# Redesigning a minibinder for a DUF4365 protein

The target is a DUF4365 domain-containing protein from Cyanobacteriota.

Target sequence: MEAVMKRDLDYFIGERAEHLAIVYLTRSQDLVVERMKADYGLDMLVTILRDKLPTGRVFGVHIKGRDKAFKDIQQEASLVLSDQEKKYFQDLPFPVCVLFFTMDDDRGYYRWLKYPSESNQSLHILENNQWRSLDQEQVSQIIAEVNAWYNRKHQSAA

Starting minibinder: QKPKFDFFLEFRGDAKIALEMMLELSKIAKSAKSEKEFRKAVKKAEKEFRKKYPDVKFTVRSFVEN

Computed backbone of the complex, before any changes:
């Protein structure tokens, strides 16, 4: 019974974090958020809209959560990926960010896992990146960076 | 230095179908050993996706980055 209750608490944290991610992301009218079935840590696929229509531009979301607020997220948050997870994320052909939510204060944070690089079309797993607060301005910045990456990719193909 | 193969998928429809397509194309890009092999494999995959999802609108472009 206790093991089942402990697992249910972990599911609650995970489910709440996913719902918070939906709330934060859907404050933008330019996104459609699709929850993924169990896969190697890709929790959501987010489609960018233009004039309320899908554009084929996407980014992935990996979601983390915990109960207690951070005093210093840069020192306290850990993003540890197995070799299998690293290989999986490396094979994804789109940018991926990580969203981290703390339940005590309902705060969100983000960092890039696969950064939409300005200099090339290639995406690489970032192991040394800083967490930023997640707010409406930062969601708009995420969209802008992904769009800029797709624009460059489109131009290179020309 | 080995050429880098890549693609651009324009897609309208179910995100799960888009992910399936992108993962297959990404696998092709990673495993291809020549531009000829890459472009042929992309065209084959495109034909298979059109058969599997005849109502889905999409375009695929393949390219090589040096």

Every structure and binding outcome here is a computed prediction, with no laboratory measurement behind it.

## 1. F8I/L19T/K30E

With F8I/L19T/K30E, the binder was predicted to bind far worse than the starting design. It could not be placed reliably on the target, so only the old contacts offered clues. Binder F8, on the first strand, had rested against target Y150 and K153. On the first helix, L19 had met target M36, L42 and F94, and K30 had formed a salt bridge with target D91. Shrinking two hydrophobic side chains and reversing a charge could each have hurt.

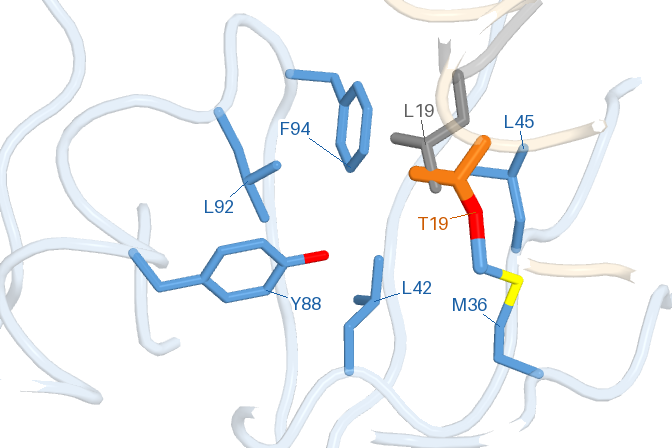
L19T near target M36, L42, L45 and F94, with the old side chain gray, the new one orange and target residues blue. The close-ups each come from a single predicted structure, whose polar contacts are dashed; the discussion ignores those that don't recur across predictions.

## 2. A15E/M22L/S26I

A15E/M22L/S26I was computed to be highly unfavorable next to the starting design, and its binding mode was uncertain. All three changes lay on the first helix. Glutamate at 15 may have been repelled by target E34, which the alanine had touched. M22 had contacted target V58, P93 and F94, while S26 had hydrogen-bonded to the backbone of target D91. Their branched replacements might have fitted poorly.

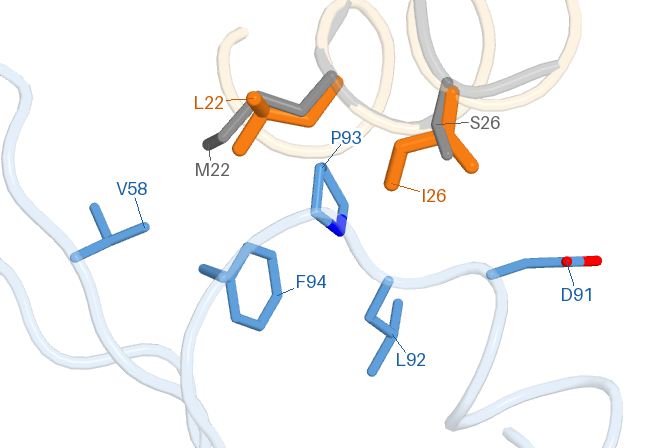
M22L/S26I, laid onto the earlier design's pose, near target V58, D91, P93 and F94.

## 3. D6E/S26D

The D6E/S26D design was predicted to bind worse than the start, again with no dependable structure for the complex. D6E preserved the charge that had paired with target K153. S26D put an acid where serine had bonded to target D91, itself acidic, making it the likelier culprit. The starting design stayed in place.

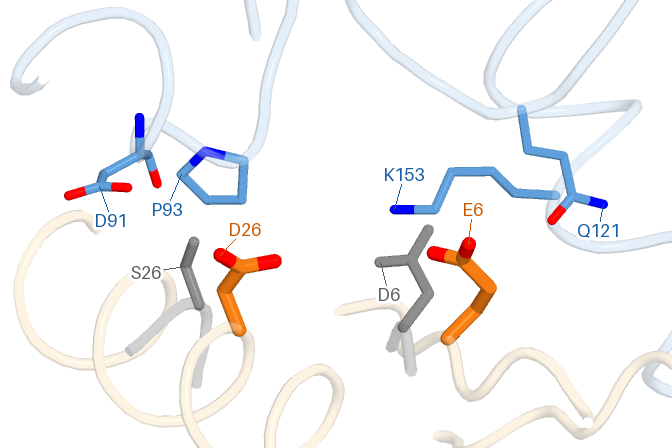
S26D/D6E with target D91, P93, Q121 and K153.

## 4. F8Y/A15P/S26H

F8Y/A15P/S26H was predicted to bind better and became the best design so far. Binder Y8 kept the ring contacts with target Y150 and K153, reached H154, and added a hydrogen bond to R57. P15 still touched target E34, at the start of the binder's helix, where proline is usually well tolerated. H26 preserved serine's bond to the target D91 backbone and its contact with P93.

Elsewhere, binder F63 gained target S156, while L19 lost M36 and L42, and M22 lost P93. The tyrosine's new bond was a plausible source of the gain, but it was not tested alone.

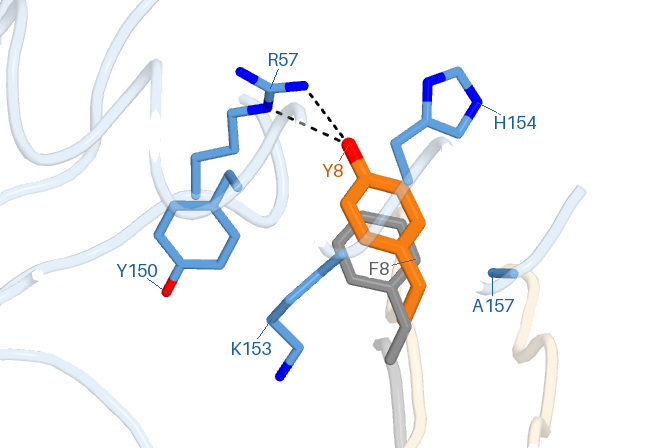
F8Y among target R57, Y150, K153 and H154.

## 5. F7L/L19H/E65D

Predicted binding was far worse for F7L/L19H/E65D than for design 4, and the position of the binder was in doubt. Binder F7 had bonded to target K153 through its backbone, which leucine could in principle also do, and E65 had touched target N120 from a loop. L19H put a polar ring where leucine had met target F94. As with L19T, a poor match to hydrophobic surroundings was possible, though other changes came along both times.

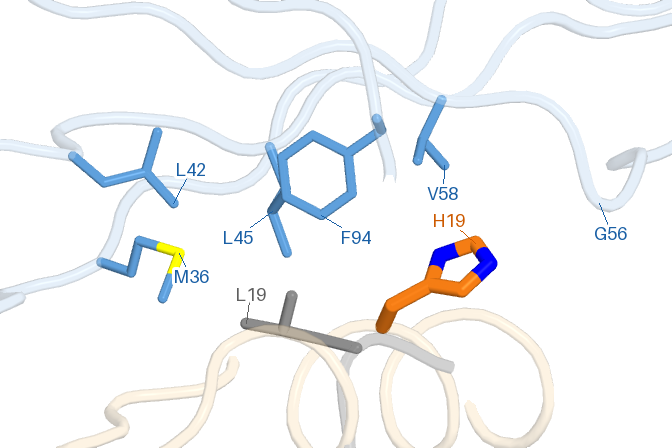
L19H near target M36, L42, L45, V58 and F94.

## 6. Y8F/P15R/L23A

Y8F/P15R/L23A was also computed to be strongly unfavorable against design 4, leaving no trustworthy view of the interface. Y8F removed the hydroxyl needed for the bond to target R57. P15R put a long, flexible side chain beside target E34, and the opposite charges did not rescue the design. L23A shortened a residue that had only grazed target L92 and P93, although it may also have supported the binder's fold.

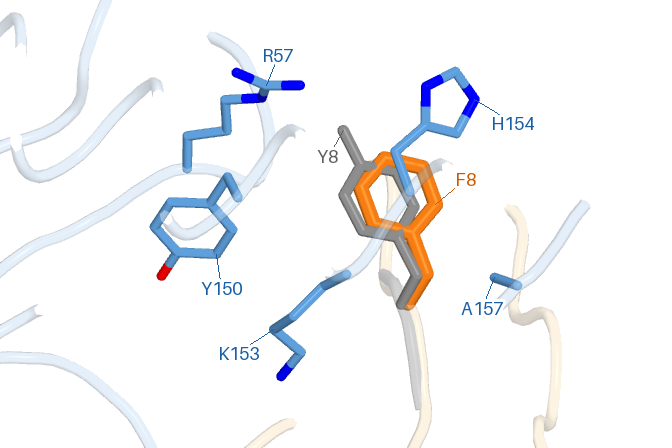
Y8F, laid onto the earlier design's pose, beside target R57, Y150, K153 and H154.

## 7. A18N

The single change A18N was predicted to bind far better than design 4 and was carried forward. Alanine at this position on the first helix had made no lasting contact with the target. Asparagine lay against target G56 and hydrogen-bonded to its backbone. Glycine leaves its backbone accessible, and a short amide is well suited to reaching it. Because binder F11 already bonded to G56, the asparagine probably helped secure both helix and strand to the same target loop.

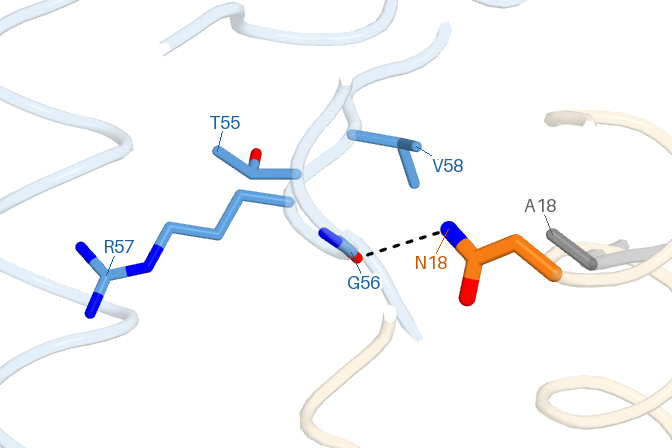
A18N beside target T55, G56, R57 and V58.

## 8. R61L/S62P

R61L/S62P was computed to be favorable and replaced design 7 as the best design so far. On the binder's second strand, L61 touched target A157 just as arginine had. Neither serine nor proline at 62 engaged the target consistently, and binder E65 lost its contact with target N120. The contacts did not explain the gain. Leucine may have suited the nonpolar alanine better, or proline may have stiffened the chain.

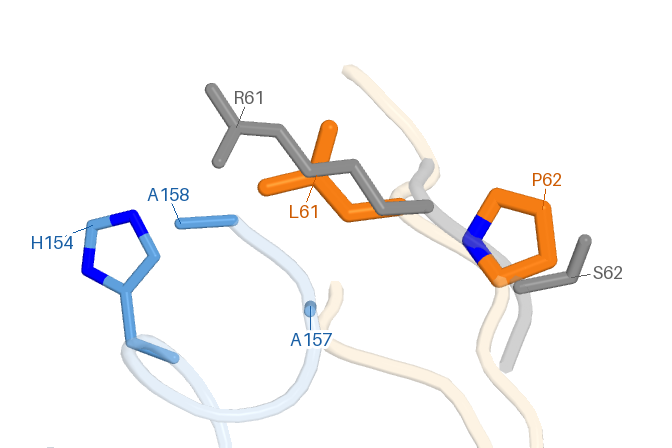
R61L/S62P near target H154, A157 and A158.

## 9. R12M

R12M left predicted binding about level with design 8. The binder's loop arginine had sat near target R50, a like charge. Methionine removed that pairing and touched target L53 and T55, while binder G13 gained a backbone hydrogen bond to target P54. These attractive-looking contacts brought no clear benefit, and the change was not kept.

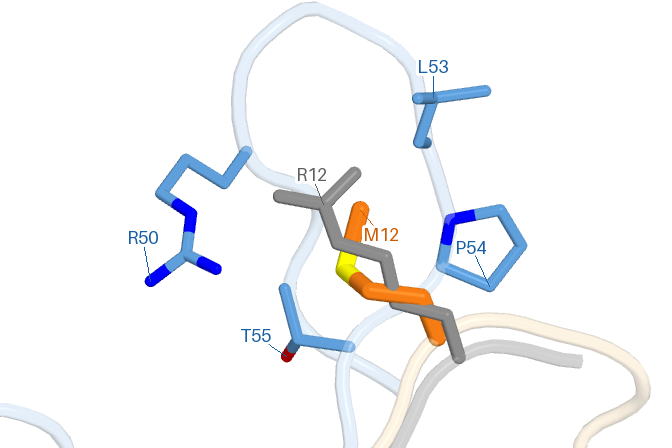
R12M with target R50, L53, P54 and T55.

## 10. H26A

H26A was computed to be roughly neutral, so design 8 remained the best so far. Alanine still touched target P93 but gave up the hydrogen bond to the D91 backbone. Binder M22 gained contact with target F94, and K30 came near the like charge of target K87. The bond at 26 appeared dispensable here, so its loss alone seemed a poor explanation for the earlier results with isoleucine and aspartate.

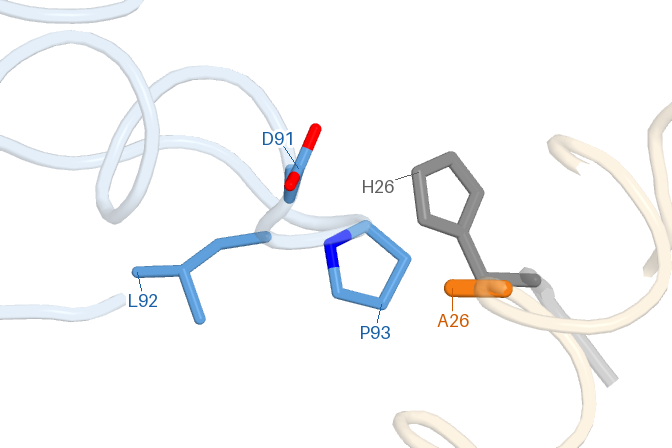
H26A next to target D91, L92 and P93.

## 11. F11G/R12D/M22Y

The F11G/R12D/M22Y design was predicted to bind far worse than design 8. Binder G11 kept the backbone bond to target G56 and added one to T55, but lost the ring's contact. D12 only brushed target P54, and E10 gained a salt bridge with target R50. The bulky Y22 touched target V58, P93 and Y150 and hydrogen-bonded to the G56 backbone.

Meanwhile, binder N18 lost its hold on G56, and L23 lost target P93. Tyrosine may have displaced the valuable asparagine, or glycine may have loosened the strand. Either way, the new contacts did not compensate.

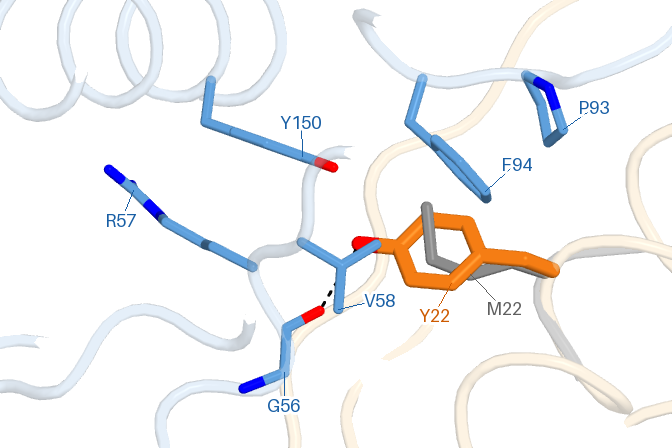
M22Y among target G56, V58, P93, F94 and Y150.

## 12. M22N

M22N was predicted to bind about as well as design 8 and was not adopted. Methionine had rested against target V58, whereas the shorter, polar asparagine only skimmed target G56 and P93. The hydrophobic contact at 22 therefore seemed to contribute little in this design.

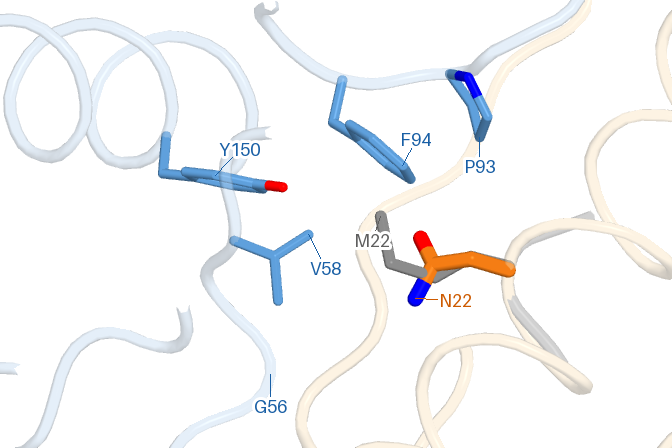
M22N near target G56, V58, P93 and F94.

## 13. K4Y/D6E/E65D

Computed binding hardly moved with K4Y/D6E/E65D, and design 8 stood. Binder Y4 traded lysine's hydrogen bond to target S122 for contact with Q121 and S122. Position 65 shifted from target Q121 to N120. E6 kept the salt bridge with target K153, suggesting that either acid could serve and adding to the suspicion of S26D in design 3.

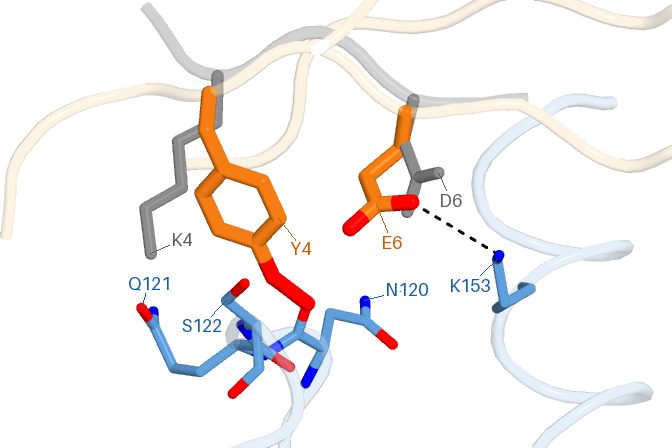
K4Y/D6E with target N120, Q121, S122 and K153.

## 14. R12V/K16M/F63Y

R12V/K16M/F63Y was predicted to bind better than design 8, and all three changes were carried forward. Binder V12 touched target L53 and ended the like-charge pairing with R50. M16 gave up a salt bridge with target E34 but lay against E34 and M36. Y63 stayed on target S156 and A157 while losing K153. Target P54 gained a backbone bond from binder G13 and a contact with P15.

R12M had made similar loop contacts without a clear gain, so charge removal alone was unlikely to be the explanation. Valine's shape, the added nonpolar contact at 16 or the tyrosine could each have contributed.

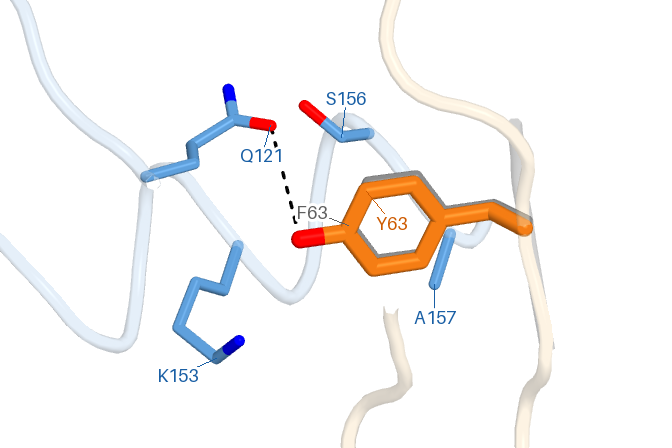
F63Y near target Q121, K153, S156 and A157.

## 15. Y8N/G13S/L61Q

Against design 14, Y8N/G13S/L61Q was computed to be very unfavorable. Binder N8 touched target K153 and bonded to its backbone, but lost R57, Y150 and H154. S13 touched target P54 without glycine's backbone bond, and Q61 made only faint contact with target A157. Binder F11 also came away from target G56, and V12 from L53. Losing the aromatic ring and the flexible glycine together may have unseated the strand and its adjoining loop.

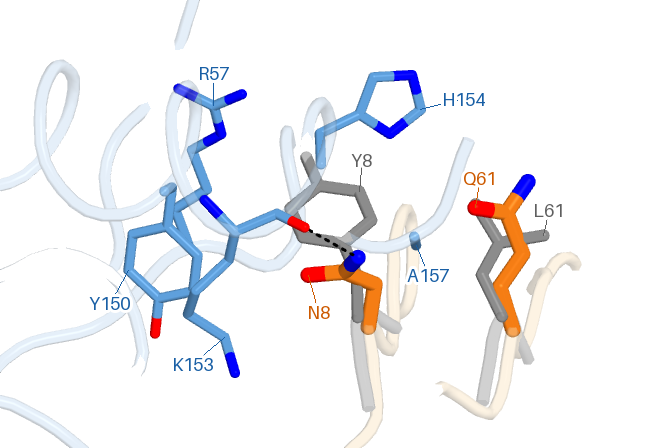
Y8N/L61Q with target R57, Y150, K153, H154 and A157.

## 16. Y63H

Y63H made little difference to predicted binding relative to design 14 and was not kept. Histidine preserved the contacts with target S156 and A157 and added a hydrogen bond to the S156 backbone, while binder L61 lost A157. The gain and loss may have offset each other, or this site may simply accept either ring.

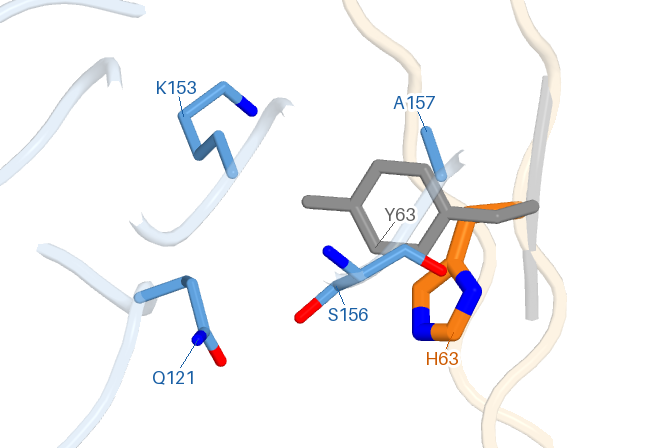
Y63H beside target Q121, K153, S156 and A157.

## 17. K4Q/K30R

K4Q/K30R was predicted to bind much like design 14. Binder Q4 lost the hydrogen bond to target S122 and found no regular partner. R30 maintained the salt bridge with target D91, and Y63 gained a hydrogen bond to target K153. Position 4 again looked tolerant, and arginine seemed an adequate substitute for lysine at 30.

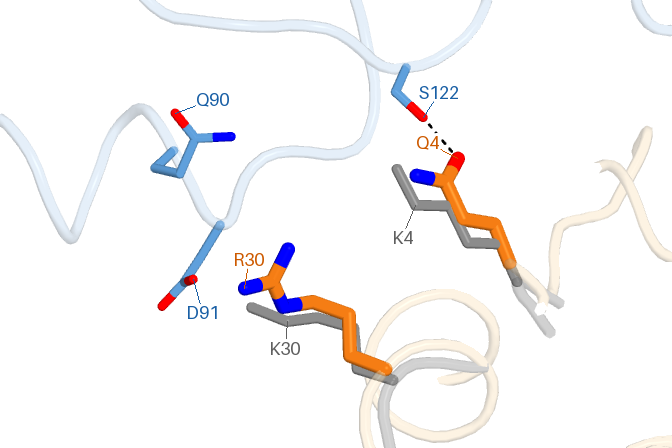
K30R/K4Q with target Q90, D91 and S122.

## What the predictions favor

Design 14 was the best overall, with a confidently modelled interface and far better predicted binding than the start. It carried F8Y/R12V/A15P/K16M/A18N/S26H/R61L/S62P/F63Y.

Final sequence: QKPKFDFYLEFVGDPMINLEMMLELHKIAKSAKSEKEFRKAVKKAEKEFRKKYPDVKFTVLPYVEN

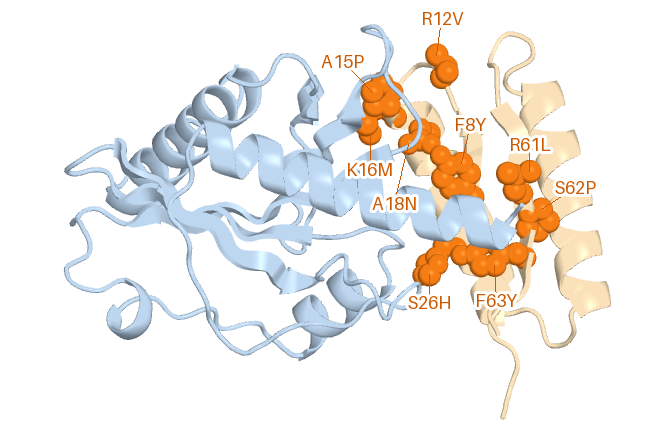
The final complex, with the target pale blue, the binder pale orange and side chains that differ from the start shown as orange spheres.

Above all, the predictions favored a grip on the backbone of the target's P54–G56 loop. Asparagine at binder position 18 gave the only large gain traced to a single change, and the backbones of F11 and G13 held the same loop. They also favored tyrosine at 8, with its ring against target Y150, K153 and H154 and its hydroxyl available to R57.

The supporting evidence came mostly from combined changes. It favored proline at 15, nonpolar side chains at 12, 16 and 61, proline at 62, and leucine at 19 against target L45 and F94. An acid at 6 suited target K153, a base at 30 suited D91, and tyrosine or histidine at 63 suited S156 and A157. Positions 4, 22 and 26 tolerated the loss of individual contacts.

The features to avoid, all suspects from designs with several changes, were polar residues at 19, charges at 15, acids at 26 or 30, and a non-aromatic residue at 8. The predictions also argued against replacing F11 or G13, or adding bulk at 22, where that could cost the binder its hold on target G56.